The target is the ATP-dependent Clp protease adaptor ClpS from Actinophytocola sp.

Target sequence: MNTTWRVVILDDHVNSYAVVVYLLQTLCGMTLEHAVRFANDVHHRGSADVAVFPAQEEAERLVVAFQRRGLHATARRG

Starting binder, a nanobody numbered sequentially along its chain: EVQLVESGGGLVQPGGSLRLSCAASDYLSNLLQVGWYRQAPGKGREFVAAISSAGITYYADSVKGRFTISRDNSKNTVYLQMNSLRAEDTAVYYCAANGLGLDLKIYWGQGTQVTVSS

Computed backbone of the complex, before any changes:
Amino acid sequence: MNTTWRVVILDDHVNSYAVVVYLLQTLCGMTLEHAVRFANDVHHRGSADVAVFPAQEEAERLVVAFQRRGLHATARRG
Amino acid sequence: EVQLVESGGGLVQPGGSLRLSCAASDYLSNLLQVGWYRQAPGKGREFVAAISSAGITYYADSVKGRFTISRDNSKNTVYLQMNSLRAEDTAVYYCAANGLGLDLKIYWGQGTQVTVSS
Repeated sequence: MNTTWRVVILDDHVNSYAVVVYLLQTLCGMTLEHAVRFANDVHHRGSADVAVFPAQEEAERLVVAFQRRGLHATARRG
Repeated sequence: EVQLVESGGGLVQPGGSLRLSCAASDYLSNLLQVGWYRQAPGKGREFVAAISSAGITYYADSVKGRFTISRDNSKNTVYLQMNSLRAEDTAVYYCAANGLGLDLKIYWGQGTQVTVSS
């Protein structure tokens, strides 16, 4: 099977819960309910995977979009 | 769970055009991104183009200026307009979509053959 690339959101101490939820909605198109559940998951686990892509360049573009807004995000081979 | 159905492939002469369609079983707004990938015989699968839920488009360098990706939310369909086709564009073209958040899956279509020959 082909390699996939994961975008990981890392918990941080700078961004408020509301900011994280807002960015998940605006950058990923999550509903409020999904964004809240995902943000809780990041908080409880320290990190969580928000998306997977078939190509590295796709994952890196989303990582940069999060980073430009001050969220800790990284891409990893999955 | 999302089902994707590609259509519009076929045989075309060099310099010709084809329009591929990818119809989704879920609203496009529920998908992070829909993209096209292609695989030629004996080669790996390569990225062609993608369009995000926000409407932002991305293209591989090899197709920029020749291919245009677009979406029609009312039909839950993503299109790939392929112009100025070349022999090296011959491949099976696959549509793929990315789920969001808690359901991390890539949904693939079955593929549609594009053959560019003189």

All structures and binding outcomes here are computed predictions, and none has been checked by experiment.

## Step 1: S53N

The swap S53N puts an amide in place of a hydroxyl in the binder's CDR2 loop, where S53 has no steady contact with the target. The mutant's predicted binding is about preserved. N53 finds no lasting partner either, which probably explains the indifference. The starting design stays.

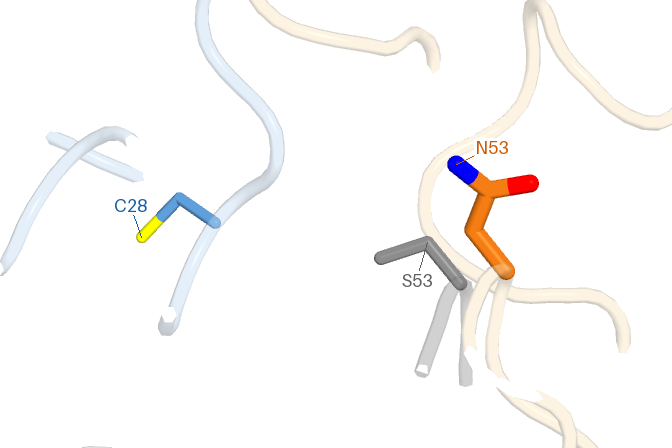
S53N near target C28, with the old side chain in gray, the new one in orange and the target in blue. Throughout, dashed lines are the polar contacts of just the one model drawn; the discussion ignores those that don't recur across predictions.

## Step 2: A54V

A54V enlarges the next CDR2 residue, which also lacks a steady contact. What it produces is tighter predicted binding. V54 grazes target T26, L27 and G29, and binder S53 gains a hydrogen bond to the backbone of target C28, although binder N98 stops resting on target F53. Valine may help seat the loop against this edge of the site. The swap is kept.

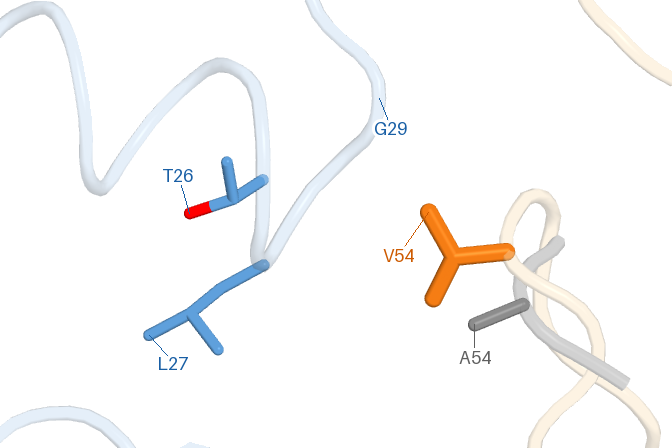
A54V beside target T26, L27 and G29.

## Step 3: L102I

L102I moves a side-chain branch in CDR3, where the backbone of L102 hydrogen-bonds to target H34. With it, the binder is predicted to rank alongside the best design so far. I102 lacks that bond and only brushes target R37, suggesting that neither aliphatic residue contributes much here. Leucine stays.

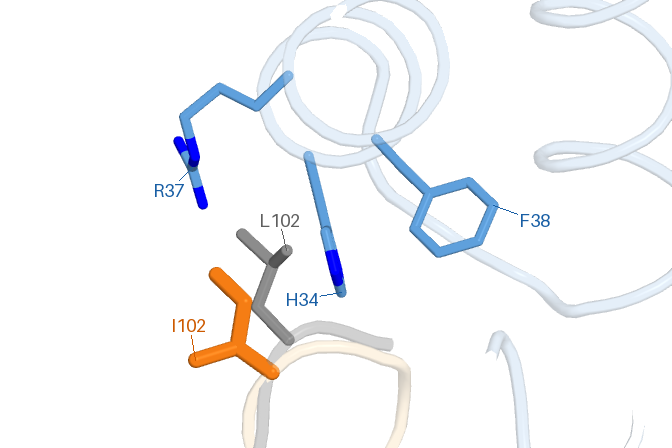
L102I with target H34, R37 and F38.

## Step 4: L32M, Y58F, N98L and L102M

This step combines L32M in CDR1, Y58F in CDR2, and N98L and L102M in CDR3. Beforehand, binder L32 lies against target C28, A51 and F53, and Y58 against target R61. Binder N98 hydrogen-bonds to the backbone of target V52, and the L102 backbone to target H34.

Given these swaps, predicted binding drops. The nanobody adopts a different pose, with M32 on target Y17, F58 on target A18, V19 and Y22, L98 on target V21, and M102 just reaching target H43. The original fit has probably been disturbed, but no single swap can be blamed. None is kept.

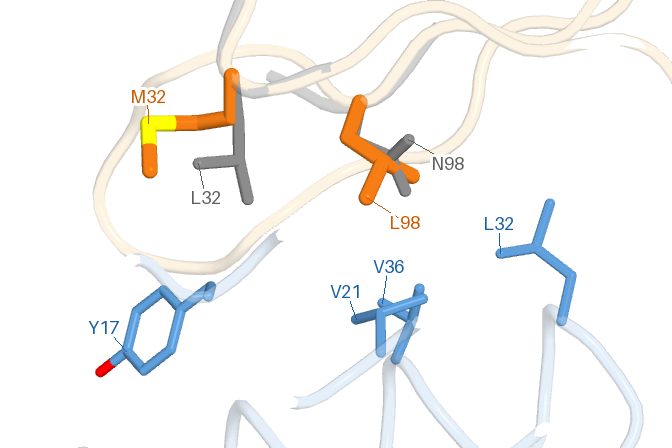
Binder swaps L32M and N98L, with the old binder laid onto the new pose, near target Y17, V21, L32 and V36.

## Step 5: N98G

N98G removes the CDR3 side chain that hydrogen-bonds to the backbone of target V52. Relative to the best design so far, it strengthens the predicted association. G98 makes only glancing contact with V52, so added contact does not explain the gain. Perhaps space is tight, and accommodating asparagine costs more than its bond repays. Glycine is carried forward.

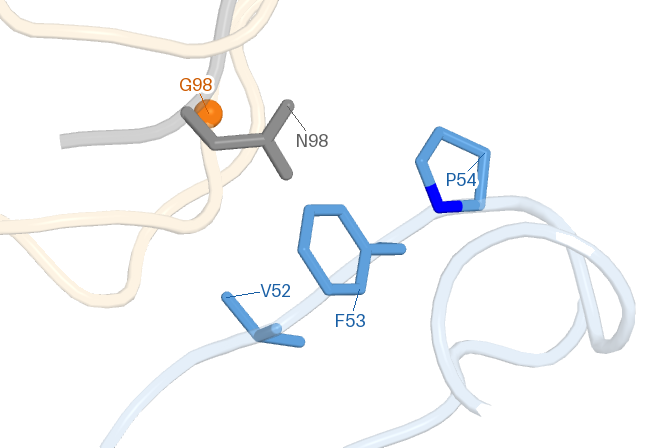
N98G beside target V52, F53 and P54.

## Step 6: L104F

L104F places an aromatic ring in CDR3, where leucine lies along target strand residues D49, A51 and V52. When introduced, it impairs predicted binding. F104 keeps those partners and adds target V50, so touching more residues is no guarantee of a better interface. The rigid ring may suit the strand's surface less well than leucine, which stays.

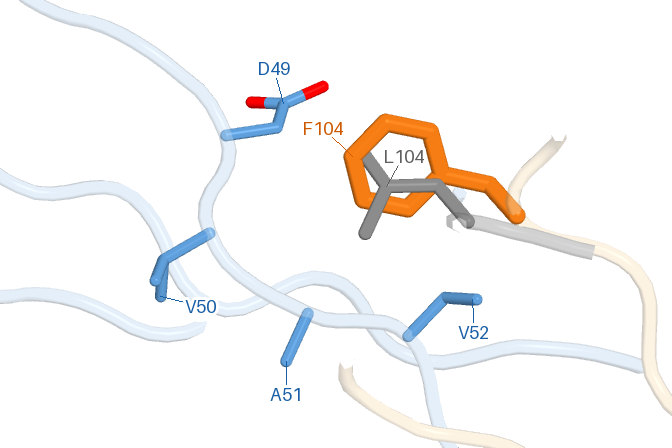
L104F along target D49, V50, A51 and V52.

## Step 7: Y58T

Y58T replaces a CDR2 ring that rests on target R61 with a small polar side chain. In this mutant, modelled binding is essentially preserved. T58 hydrogen-bonds to R61, plausibly trading ring packing for a polar contact of similar worth. The swap is not adopted here.

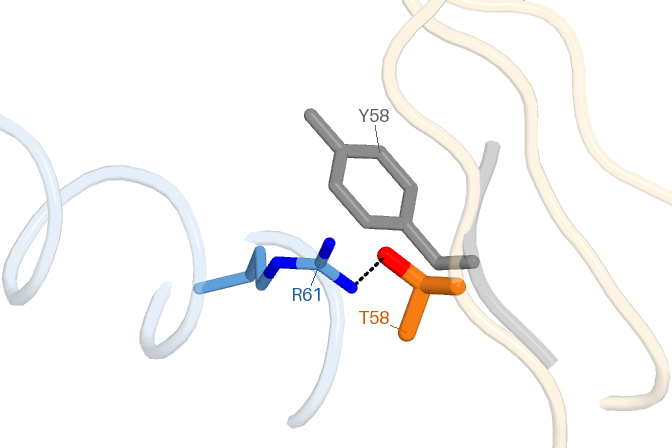
Y58T next to target R61.

## Step 8: I106M

I106M alters a CDR3 residue nestled against target T4, V52, F53 and P54. The result is weaker predicted binding. M106 holds on to V52 and P54 but loses T4 and F53. The compact, branched shape of isoleucine probably fills this spot better than a flexible, unbranched chain, and I106 remains.

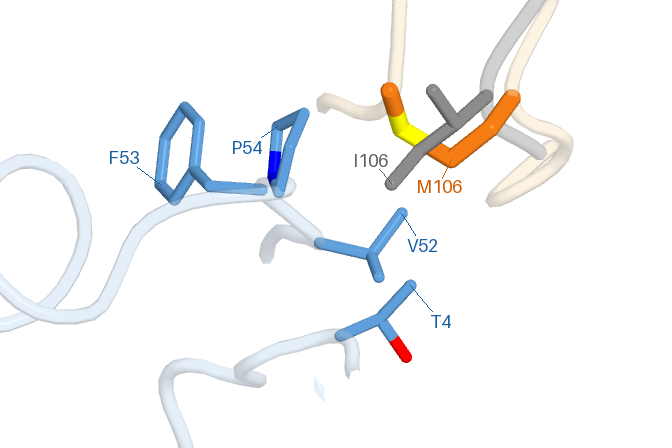
I106M among target T4, V52, F53 and P54.

## Step 9: G98S

G98S adds a small side chain where the binder's glycine only skims target V52. With it, the binder is expected to rank level with the best design so far. S98 hydrogen-bonds to the V52 backbone and leans on target F53. Serine seems small enough to fit, though its contacts bring no net gain. Glycine stays at this step.

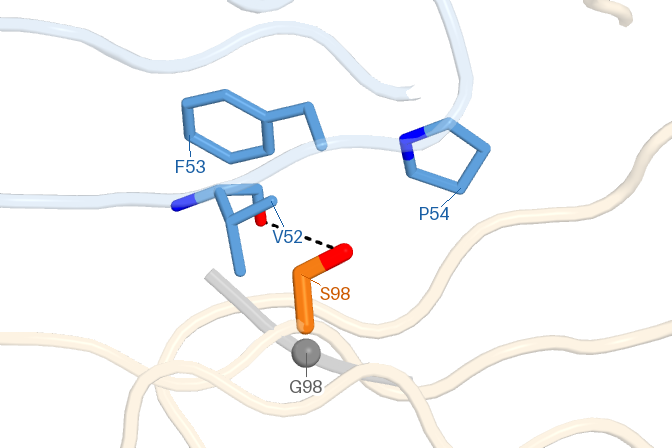
G98S beside target V52, F53 and P54.

## Step 10: S53N, Y58T, G98S and K105R

Here S53N, Y58T and G98S come together with K105R in CDR3. Going in, binder S53 hydrogen-bonds to the backbone of target C28, Y58 rests on target R61, and G98 and K105 lightly touch target V52.

Compared with the best design so far, the set strengthens the modelled association. N53 keeps the C28 bond, T58 lies against R61, and R105 still only brushes V52. S98 adds a bond to the V52 backbone and contact with target F53. The first three swaps were each neutral alone and K105R is not isolated, so the credit belongs to the combination. All four are carried forward.

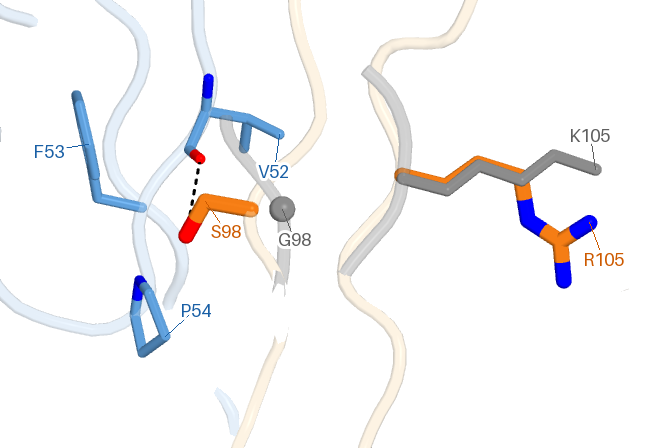
G98S and K105R with target V52, F53 and P54.

## Step 11: L32F, N53G, S98F and R105K

The swaps are L32F, N53G, S98F and R105K. Binder L32 sits against target C28 and F53, and N53 bonds to the C28 backbone. Binder S98 bonds to the backbone of target V52 and touches F53, while R105 grazes V52.

Predicted binding falls sharply. F32 and G53 have no steady contacts, F98 lies on target F53 and P54 without the backbone bond, and K105 still grazes V52. Binder Q33 loses both F53 and its hydrogen bond to target E58. Binder L100 trades target M30 for A51, and L104 gains V52. The new rings may crowd the interface and displace its polar contacts, though the individual effects cannot be separated. The set is dropped.

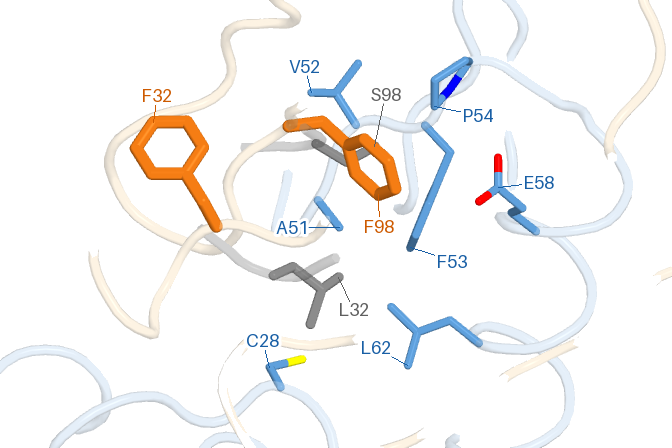
S98F and L32F with target C28, A51, V52, F53, P54, E58 and L62.

## Step 12: Y59F, S98I, L100V and L102F

Y59F in CDR2 accompanies S98I, L100V and L102F in CDR3. Binder Y59 just reaches target R61, and S98 engages the target's V52 backbone and F53. Binder L100 rests on target C28 and M30, and L102 on target H34.

Introduced together, these swaps severely impair predicted binding. No reliable pose emerges, so there are no new contacts to interpret. Bulk at position 98 is a suspect, as in steps 4 and 11, but this step cannot single it out. None is kept.

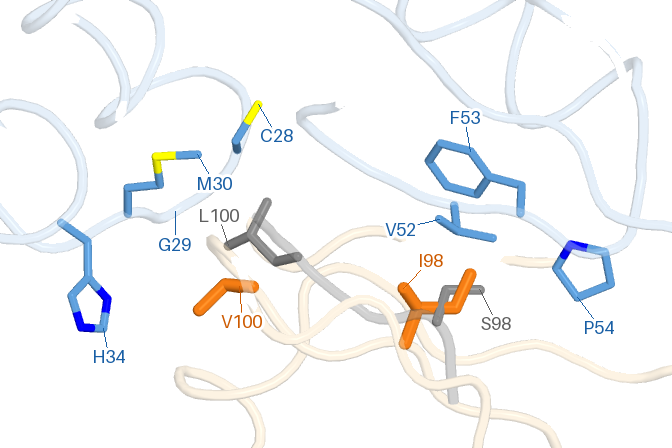
S98I and L100V with target C28, G29, M30, H34, V52, F53 and P54.

## Step 13: I106W

I106W puts the largest side chain where the binder's isoleucine meets target T4, V52, F53 and P54. The mutant's predicted binding is greatly diminished. W106 loses T4, keeps the others and adds a hydrogen bond to the V52 backbone. Elsewhere, binder F47 leaves target A55 and E57, and S98 leaves target F53. Tryptophan may wedge the surfaces apart. Together with I106M, this suggests that shape matters here as well as hydrophobicity. Isoleucine stays.

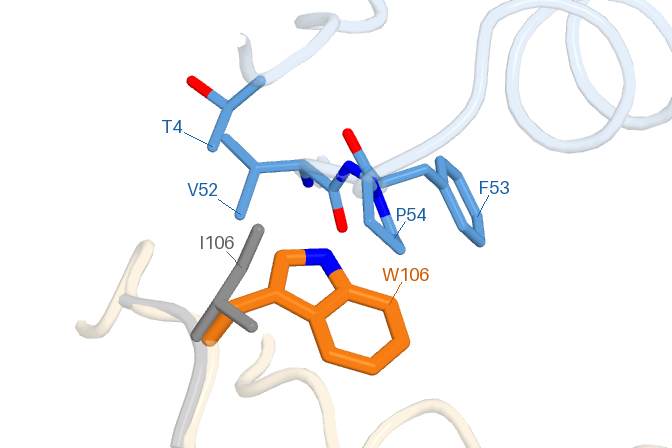
I106W among target T4, V52, F53 and P54.

## Step 14: L102Y

L102Y brings a hydroxyl-bearing ring to the CDR3 position that rests on target H34. It yields tighter predicted binding. Y102 spreads across target H34, R37, F38 and D41, hydrogen-bonding to D41 and to the backbones of R37 and F38. Binder L32 also picks up target A51. Tyrosine's reach and polar tip probably suit this partly charged patch better than leucine or isoleucine can. The swap is kept.

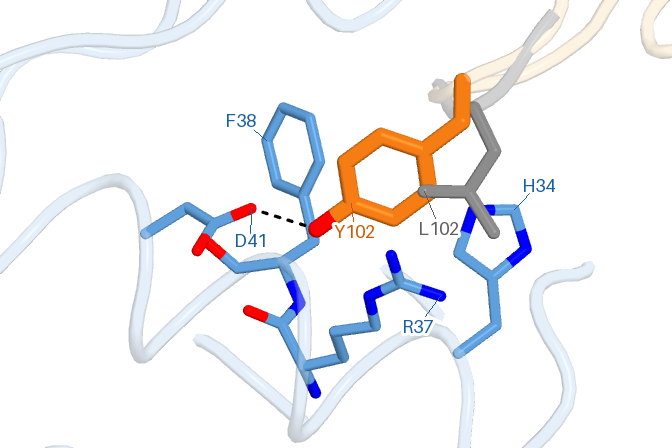
L102Y with target H34, R37, F38 and D41.

## Step 15: L32I, G99A, G101S and Y102M

This step makes L32I, G99A, G101S and Y102M. Binder L32 contacts target C28, A51 and F53, G99 skims target A51 and V52, and G101 shares a backbone-to-backbone hydrogen bond with target V50. Y102 has the contacts just described.

With these swaps, the binder is predicted to rank about even with the best design so far. I32 keeps C28 and F53, A99 has no steady partner, S101 grazes target H34, and M102 rests on H34 alone. Binder L104 gains target V52. The contacts do not readily explain why losing the hydrogen bonds costs so little; the swaps may offset one another. The set is not adopted.

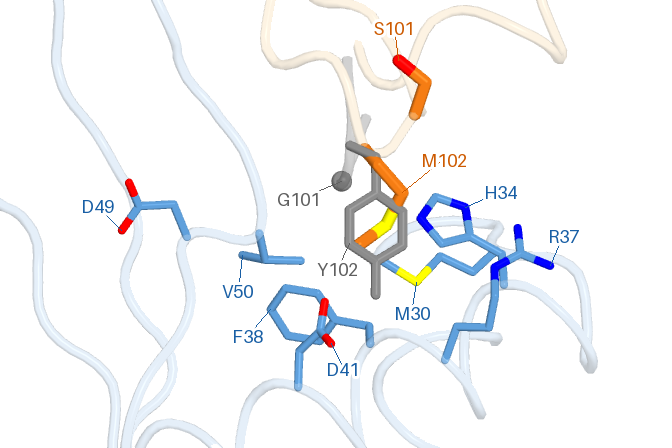
Y102M and G101S with target M30, H34, R37, F38, D41, D49 and V50.

## Step 16: G99T

G99T gives a branched side chain to the CDR3 glycine that skims target A51 and V52. Predicted binding rises. T99 itself has no steady target contact, but binder L104 gains target V50 and V52. Meanwhile, binder T58 leaves target R61 and G101 loses its bond to V50. Threonine may restrict the loop to a shape that seats L104 better, although the contacts leave the cause uncertain. T99 is carried forward.

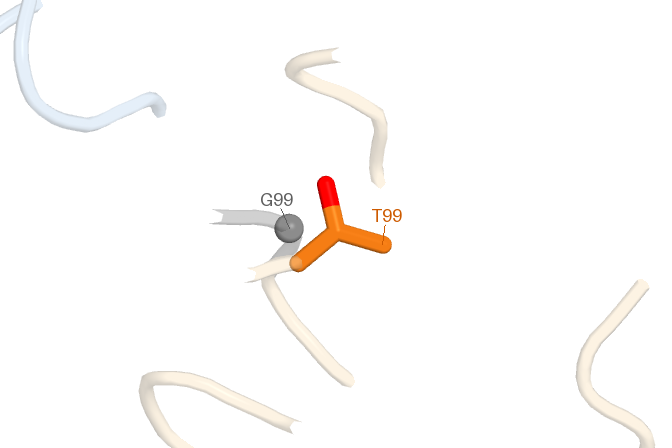
G99T, with no target residue close enough to be drawn.

## Step 17: A50S

A50S adds a hydroxyl to a CDR2 alanine lying against target E58. Relative to the best design so far, the computed association hardly changes. S50 keeps that contact and hydrogen-bonds to E58, and the backbone of binder T57 bonds to target R61. The new bonds may only repay the cost of taking these polar groups out of water. Alanine stays.

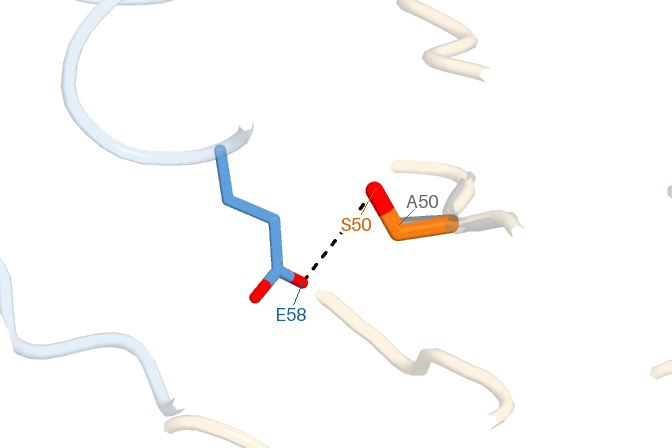
A50S next to target E58.

## Step 18: S98I

S98I now comes alone, replacing the binder serine that bonds to the backbone of target V52 and touches target F53. Once introduced, it strongly impairs predicted binding, and the binder can no longer be placed with confidence. The missing hydroxyl is unlikely to be the main cause, since glycine does about as well as serine. More probably, isoleucine is too bulky, which also fits the poor showing of the sets containing L98 or F98. Serine remains.

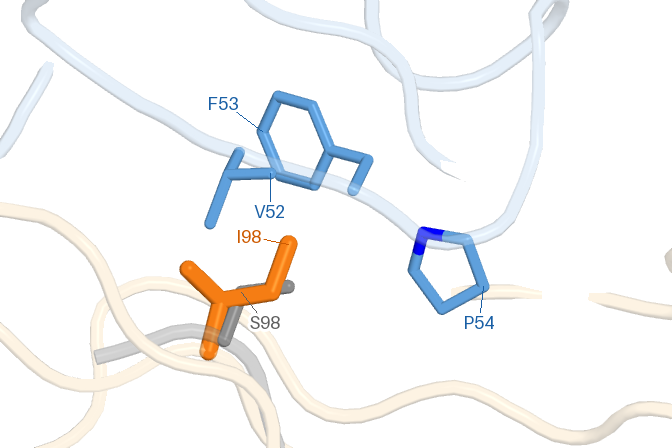
S98I, with the variant laid onto the earlier design's pose, beside target V52, F53 and P54.

## Step 19: I56E

I56E puts a negative charge in CDR2, where isoleucine lies against target R61. The mutant's predicted binding is roughly preserved. E56 forms no steady contact, even with the positively charged arginine nearby. The isoleucine's contact therefore seems to matter little, and the swap is not adopted.

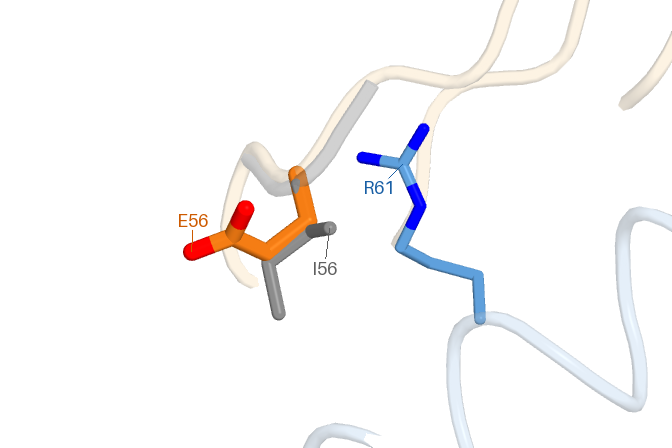
I56E near target R61.

## What the predictions favor

The best design overall is the one from step 16. It differs from the start by S53N, A54V, Y58T, N98S, G99T, L102Y and K105R, and it is predicted to bind far better, with a confidently modelled interface.

Final sequence: EVQLVESGGGLVQPGGSLRLSCAASDYLSNLLQVGWYRQAPGKGREFVAAISNVGITTYADSVKGRFTISRDNSKNTVYLQMNSLRAEDTAVYYCAASTLGYDLRIYWGQGTQVTVSS

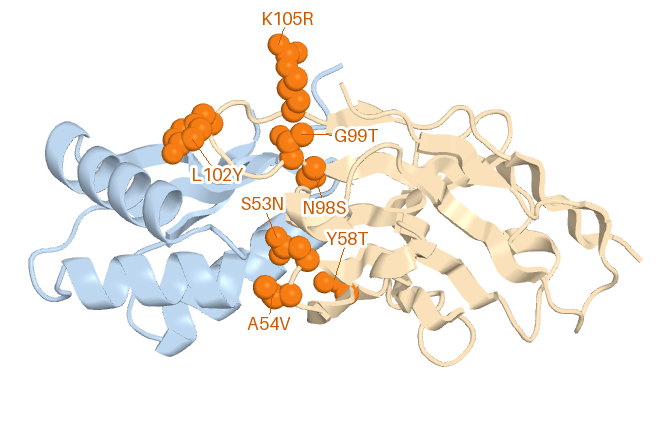
The whole final complex, with the target in pale blue, the binder in pale orange and the side chains that differ from the start as orange spheres.

The predictions favor a binder that covers the target's D49 to F53 strand and neighboring P54 with medium-sized aliphatic side chains. Binder I106 does better than methionine or tryptophan, and L104 better than phenylalanine. Binder L32 and L100 extend this surface to target C28. Around it, binder Q33 and Y37 hydrogen-bond to target E58, F47 covers target A55, E57 and E58, and W108 rests on P54. These last four binder positions are never varied, so their preferences are untested.

In CDR3, the predictions favor glycine or serine at 98, threonine over glycine at 99, and tyrosine over leucine at 102. In the final model, Y102 lies on target H34 and R37 and hydrogen-bonds to R37. In CDR2, they favor valine at 54, beside a serine or asparagine at 53 that can bond to the backbone of target C28. Binder positions 50, 56 and 58 tolerate the polar replacements tried.

The main thing to avoid is bulk near target V52 and F53, above all at binder positions 98 and 106. Along this strand, a side chain that fits is predicted to serve better than a larger one, even when the larger one offers an extra contact or hydrogen bond.